Client: My starting design is a nanobody against dephospho-CoA kinase from Bacteroides fragilis.

The target is: MAIKIGITGGIGSGKSVVSHLLEVMGVPVYISDEESKKVVATDPVIRKELCDLVGEEVFFGGKLNKTLLATYLFASSTHASQVNGIIHPRVKEHFRQWSSHKDCLDIIGMESAILIESGFADEVDCIVMVYAPLELRVERAVRRDNASCEQIMQRIRSQMSDEEKCERASFVIINDGEKPLIPQILELIAFLYQKIHYLCSAKNN

The nanobody is: QLQLVESGGGLVQAGGSMRLSCAASRNIRNFAMGWHRQAPGKQRELVAKILFEVTSYADSVKGRFTISRDNTKNTVYLQMNSLKVEDTAVYYCAAPGFGGEPAYWGQGTQVTVSS

How does it sit?

Consultant: With each chain numbered sequentially, rather than by an antibody scheme, binder N30 and A32 in CDR1 form backbone hydrogen bonds with target V172 and S170, along a strand. Binder F31 rests against target F171, E187 and F191. In CDR2, K49 bonds to the backbone of target C166, E167 and A169, while L51, F52 and V54 cover a patch around target M129 and Y131. In CDR3, F98 reaches target I3, L192 and K195.

All structures and binding effects here are computed, and none has been measured.

Client: How should F52G rank against the starting design?

Consultant: Above it in predicted binding. Binder F52 lies against target Y131, I174 and K179, whereas glycine only grazes V172 and I174. Neighboring binder E53 now meets target Y131 and hydrogen-bonds to it, so removing the ring may let the loop settle differently. This variant becomes the parent sequence, the best so far, on which the next step builds.

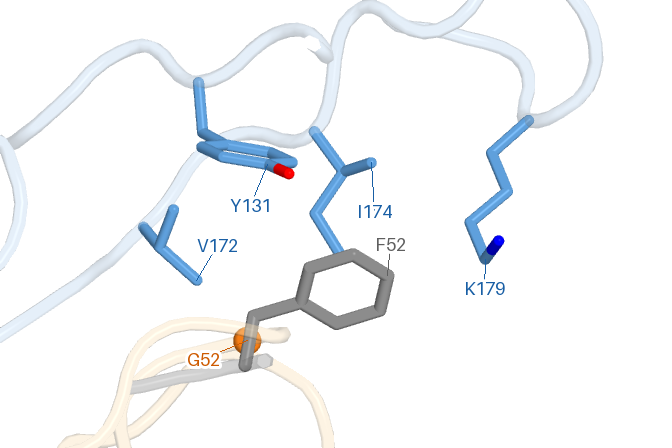
F52G is shown with the old side chain in gray, the new residue in orange, and target Y131, V172, I174 and K179 in blue. In every panel, a dashed line is a polar contact in that particular model; the text goes by what most predictions agree on, which may be fewer bonds.

Client: Does K49Y strengthen the binder's hold?

Consultant: No, predicted binding gets far weaker. Lysine's amino group suits the backbone carbonyls of target C166, E167 and A169 at a helix end, and tyrosine probably cannot replace it. That is an inference, since the variant has no reliably modeled binding position.

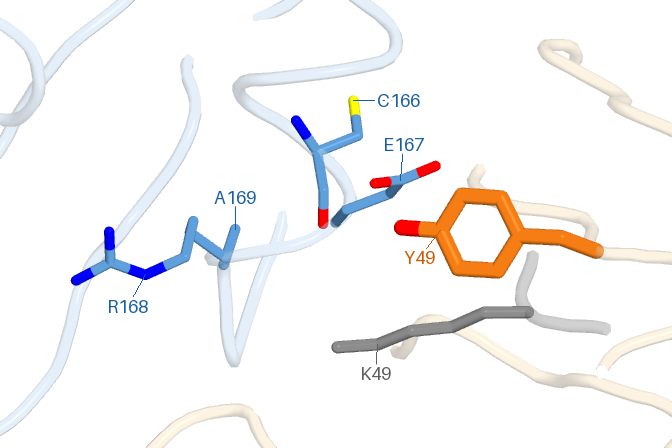
K49Y is shown beside target C166, E167, R168 and A169.

Client: Is L51V likely to gain or lose affinity?

Consultant: It is predicted to lose affinity. Leucine touches target M129, C166, A169, F171 and V172, while valine reaches only C166 and V172, apparently too short to fill this hydrophobic patch. Binder A32 also loses its backbone bond to target S170.

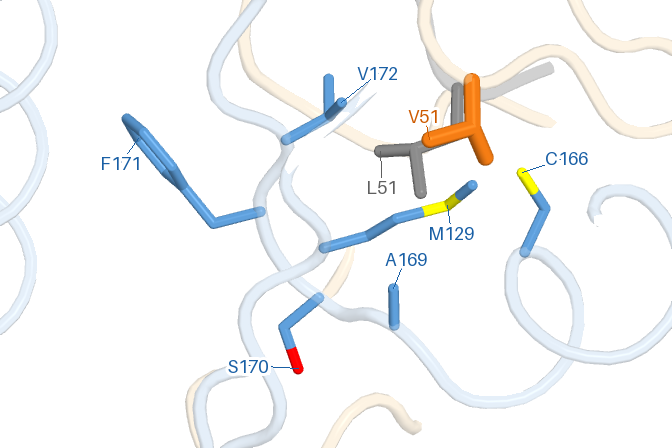
L51V is shown among target M129, C166, F171 and V172.

Client: Could L51F cost the binder some grip?

Consultant: Yes, the modeled grip loosens. Phenylalanine keeps target M129, C166 and V172 but gives up A169 and F171, and binder A32 again loses its backbone bond. With smaller and larger residues both faring worse, shape seems to matter as well as hydrophobicity. L51 stays.

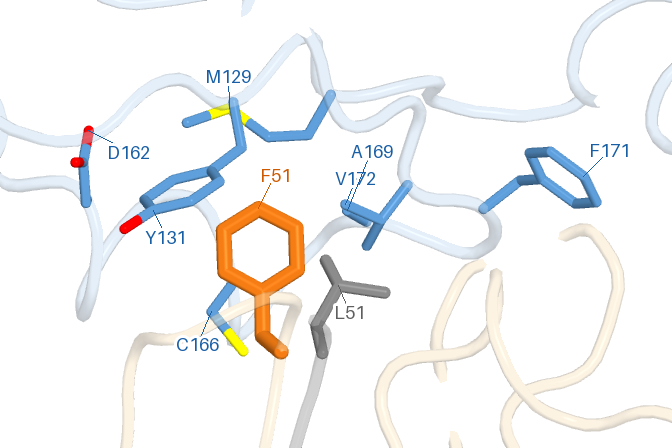
L51F is shown among target M129, C166, A169, F171 and V172.

Client: Judge V54N+G100Q: does binding drop?

Consultant: No, it is predicted to hold steady. Valine contacts target Y131, D162 and C166, and asparagine retains only C166. Binder Q100 trades a backbone bond to target S170 for contact with R168, while binder G99 picks up bonds to target D125 and S170. Gains may offset losses, and neither mutation is kept.

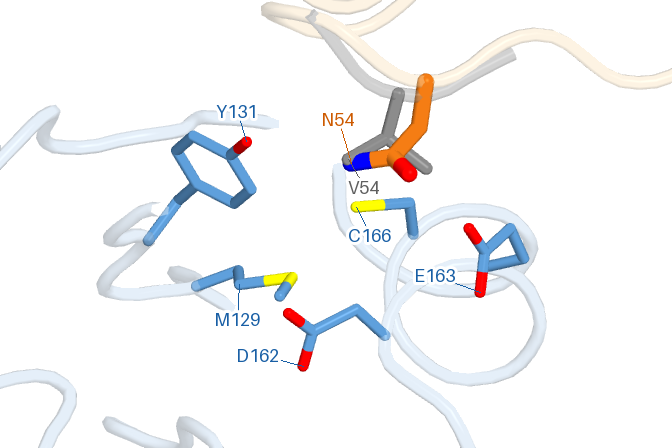
V54N is shown near target Y131, D162 and C166.

Client: Where does G52F+E101S rank against the parent sequence?

Consultant: About level, by prediction. The restored ring meets target Y131 and I174, and binder position 101 has no lasting contact either way. These contacts do not explain why undoing F52G costs nothing apparent in this pair. The parent sequence keeps G52 and E101.

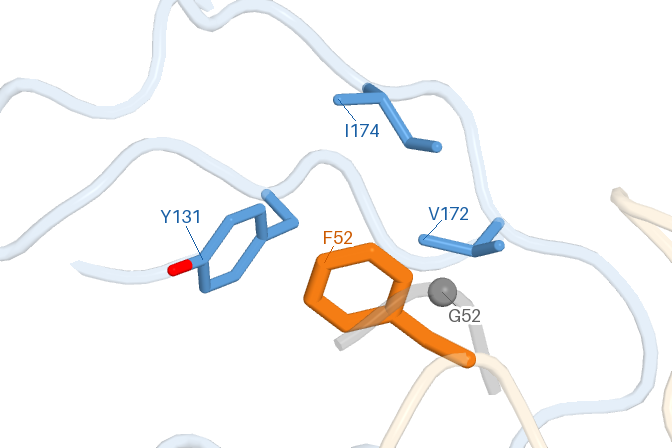
G52F is shown beside target Y131, V172 and I174.

Client: Does E53W make the binder hold on more strongly?

Consultant: No, the prediction is that binding probably weakens. Tryptophan spreads over target Y131, D162 and C166 but lacks glutamate's hydrogen bond to Y131. Binder K49 also loses its bond to target C166, so the bulk may disturb nearby polar contacts. E53 stays.

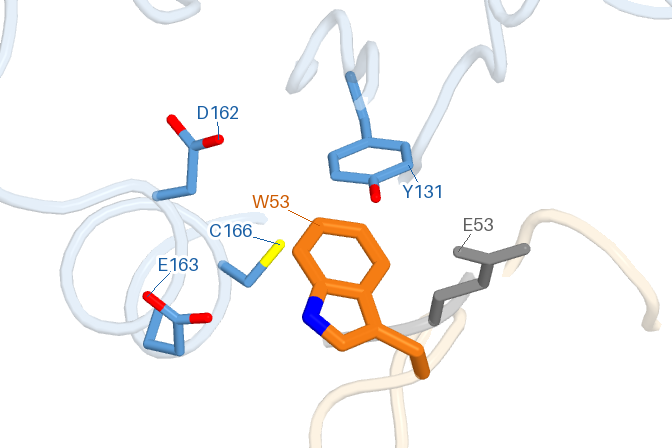
E53W is shown with target Y131, D162, E163 and C166.

Client: Would you expect F98L to gain or lose affinity?

Consultant: It is expected to gain. Leucine keeps target I3, D125 and K195, exchanges L192 for C166, and adds a backbone bond to S170. Binder G97 and G99 gain backbone bonds too, and binder Y104 bonds to target K195. The smaller hydrophobic side chain may let CDR3 seat more closely. F98L joins the parent sequence.

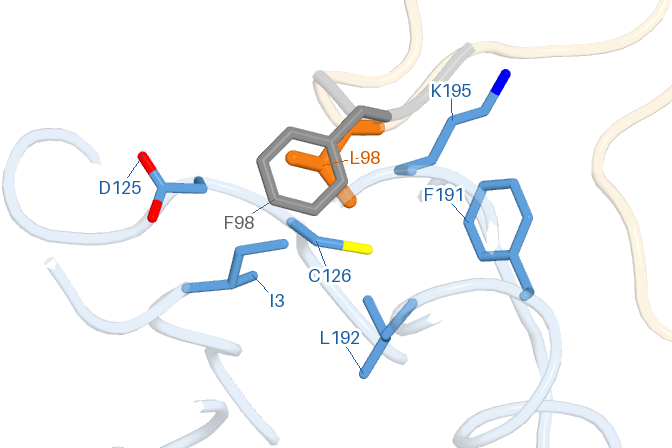
F98L is shown among target I3, D125, C126, L192 and K195.

Client: Could F31Y+A103E loosen the grip?

Consultant: No, the predicted grip tightens slightly. Tyrosine preserves the ring's contacts with target F171, E187 and F191 and adds a hydrogen bond to E187. Binder E103 forms a salt bridge with target K195, where alanine has no stable contact. Either could help, and both are carried forward.

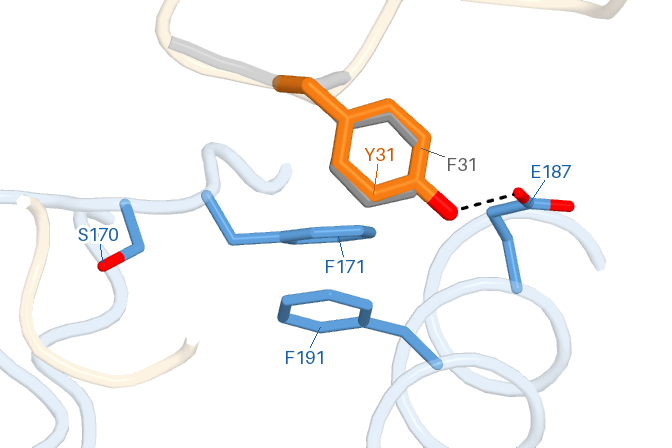
F31Y is shown with target S170, F171, E187 and F191.

Client: Does binding drop with G99Y?

Consultant: Yes, computed binding drops. Glycine's backbone pairing with target D125 gives way to a tyrosine that leans on D125 and hydrogen-bonds to it. Binder P96 loses target S170, and binder L98 loses target F191, suggesting that the ring shifts the loop. G99 stays.

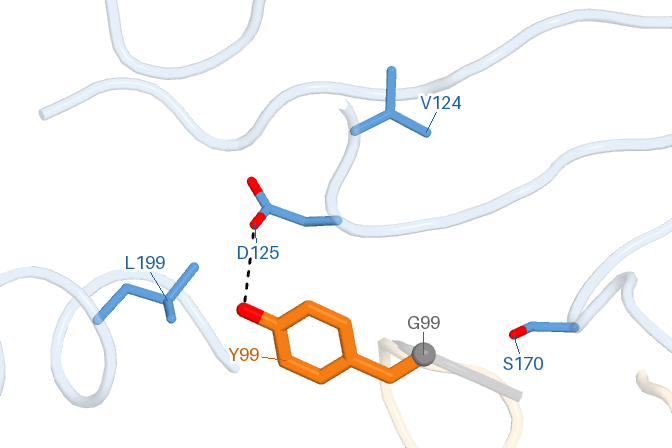
G99Y is shown near target V124, D125, S170 and L199.

Client: How should N30Y+G100H be ranked?

Consultant: Level with the parent sequence in predicted binding. Binder Y30 keeps the backbone pairing with target V172 and swaps asparagine's other hydrogen bonds for contact with V172, I174, Q184 and E187. Binder H100 leaves target S170 for A121, V124 and I127. Binder Y31 loses target E187, so the changes may cancel. Neither mutation is kept.

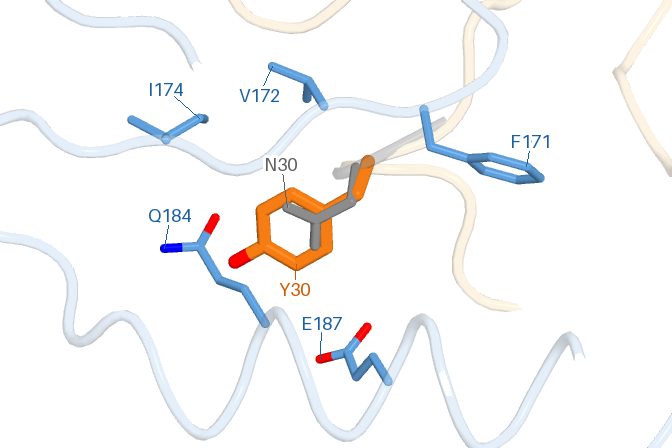
N30Y is shown with target F171, V172, I174, Q184 and E187.

Client: Does R29D+I50F strengthen the hold?

Consultant: No, modeled binding gets weaker. Both positions only skim the target before and after, so direct contacts explain little. The cost may be indirect, as binder K49 loses its bond to target E167, and binder G97 and G100 lose theirs to target S170. This step cannot separate the mutations.

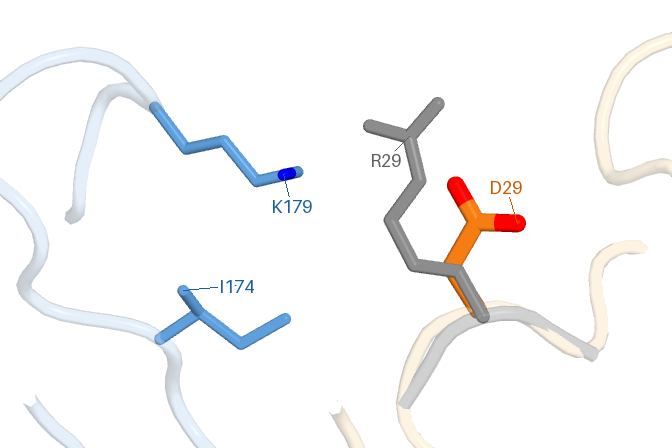
R29D is shown near target I174 and K179.

Client: Is V54L+L98F likely to gain or lose affinity?

Consultant: It is predicted to lose a great deal. Binder L54 exchanges target E163 for M129, and binder F98 exchanges target C126 for L192. Binder E103 and Y104 both lose their bonds to target K195. Reversing F98L plausibly contributes, but each mutation's share is unknown.

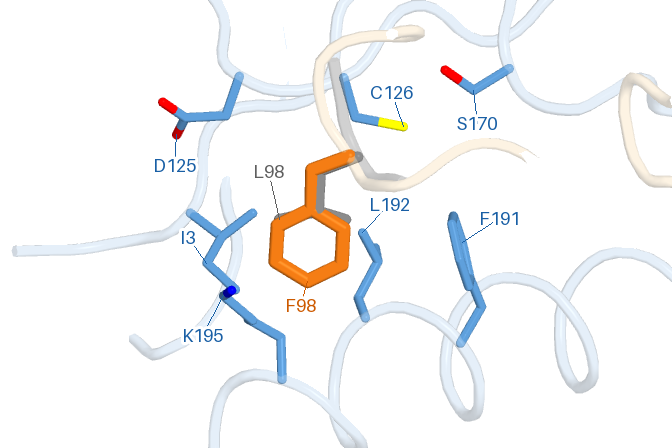
L98F is shown among target I3, C126, F191, L192 and K195.

Client: Could Y31I cost some grip?

Consultant: No, the predicted grip stays as before. Isoleucine drops target E187 but still covers F171 and F191, and binder R26 gains a bond to target Q194. Hydrophobic cover may therefore matter more here than tyrosine's hydrogen bond. The parent sequence retains Y31.

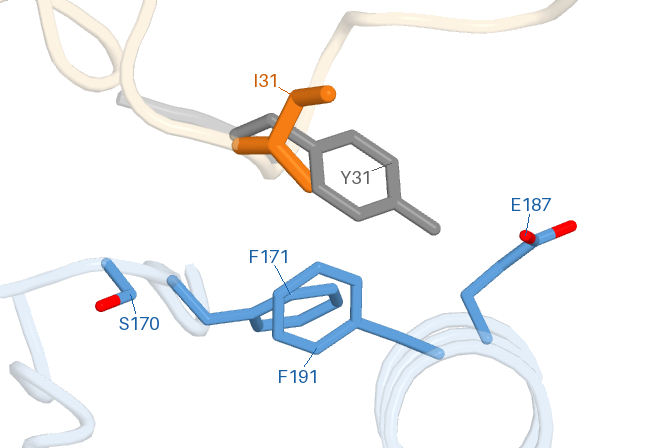
Y31I is shown beside target F171, E187 and F191.

Client: Judge G99K: does binding fall?

Consultant: No, it is expected to hold steady. Lysine loses the backbone pairing with target D125 but lies against that residue and bonds to the backbone of V124. The pairing thus seems replaceable, and a flexible chain may fit more easily than tyrosine's ring. G99 remains.

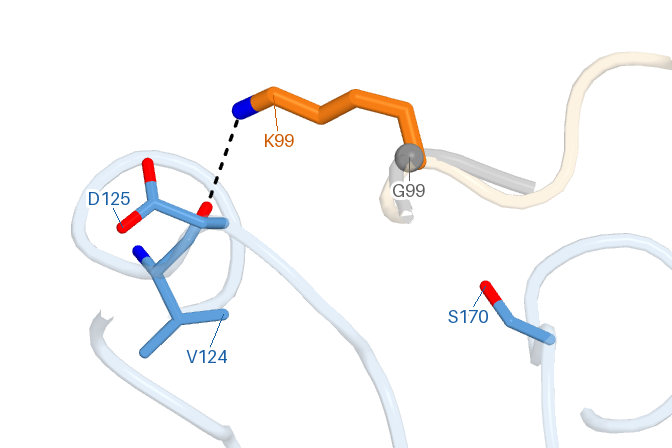
G99K is shown with target V124, D125 and S170.

Client: Where would V54R rank?

Consultant: Far below the parent sequence in predicted binding. Valine fits against target Y131, D162, E163 and C166. Arginine keeps D162 and C166, even forming a salt bridge with D162, but brings its positive charge close to target R137. Repulsion and bulk probably outweigh the bridge, and binder K49, L51 and E53 all lose contacts.

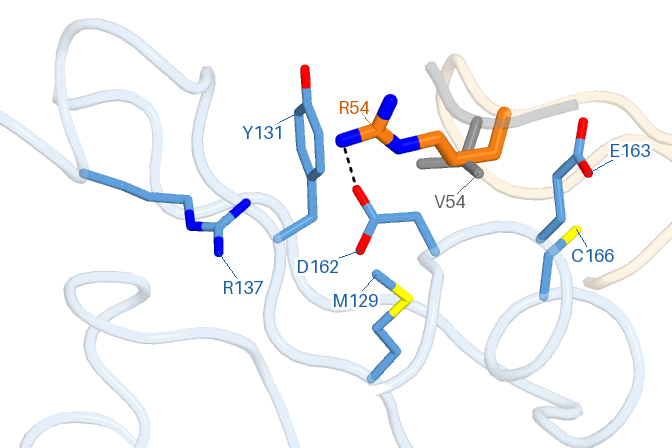
V54R is shown among target Y131, R137, D162, E163 and C166.

Client: Does K49F+S56Y strengthen binding?

Consultant: No, it is predicted to become far weaker. Phenylalanine touches target E167, but its side chain cannot donate lysine's hydrogen bonds to the C166 and E167 backbone. Binder position 56 hardly meets the target either way. Given K49Y, losing lysine is the likelier cause, though S56Y may contribute.

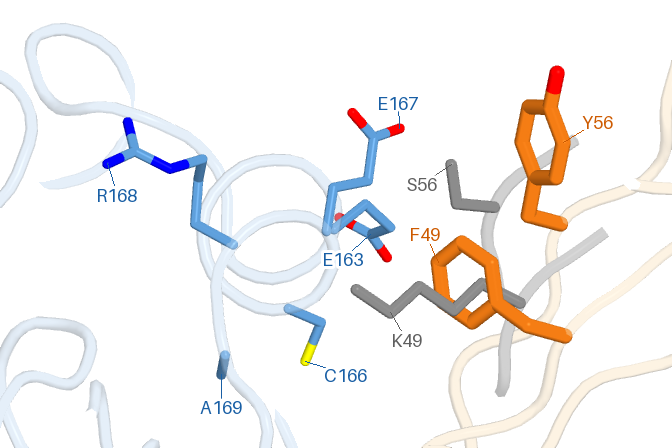
K49F+S56Y is shown near target E163, C166, E167 and A169.

Client: Should E103Y gain or lose affinity?

Consultant: It probably loses affinity, according to the prediction. Glutamate's salt bridge with target K195 disappears, and tyrosine merely brushes K195 and Y198. This suggests that the negative charge is useful, and E103 stays.

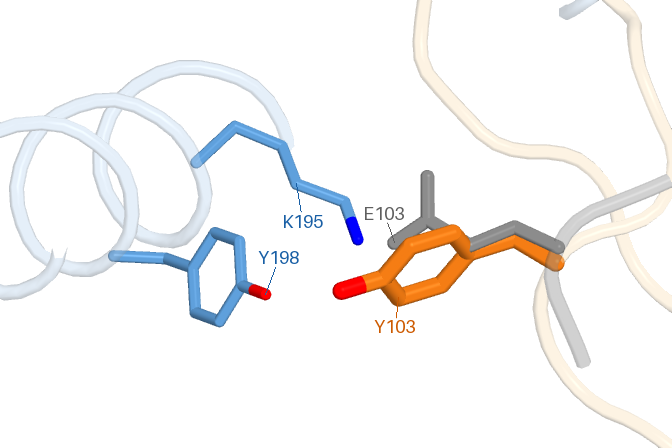
E103Y is shown beside target K195 and Y198.

Client: Which design ranks best overall?

Consultant: The one carrying F31Y+F52G+F98L+A103E. Its predicted binding is far better than the starting design's, and its interface is modeled with confidence.

Its sequence is: QLQLVESGGGLVQAGGSMRLSCAASRNIRNYAMGWHRQAPGKQRELVAKILGEVTSYADSVKGRFTISRDNTKNTVYLQMNSLKVEDTAVYYCAAPGLGGEPEYWGQGTQVTVSS

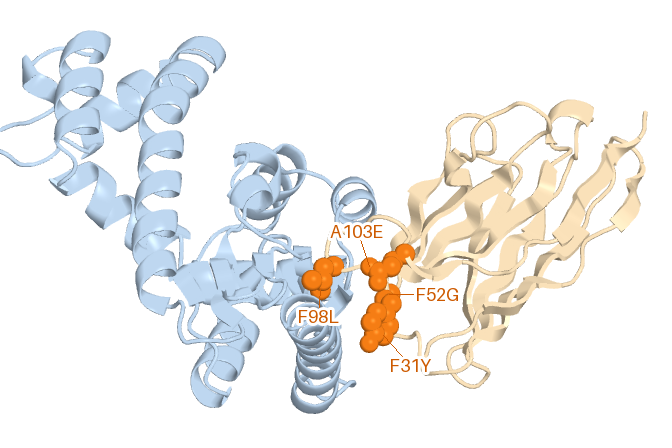
The whole final complex is shown with the target in pale blue, the binder in pale orange, and side chains that differ from the start as orange spheres.

Client: What does this target want from a binder?

Consultant: The predictions favor a binder whose backbone bonds to target V172, S170 and D125, here through N30, A32 and CDR3. In CDR2 they favor lysine at 49 for the target's backbone carbonyls, leucine at 51 for the hydrophobic patch, and compact valine at 54. Glycine at 52 helps as a single mutation, and glutamate at 53 is probably preferable to tryptophan.

Binder position 31 appears to need hydrophobic cover for target F171 and F191, whether aromatic or aliphatic. Leucine suits position 98 better than phenylalanine, and an acid at 103 probably helps by pairing with target K195.

The predictions argue against aromatic rings at binder positions 49, 51 and 99, shortening 51 to valine, and arginine at 54, close to target R137. Extra bulk often brings new contacts while displacing existing ones, so judge each mutation across the whole interface.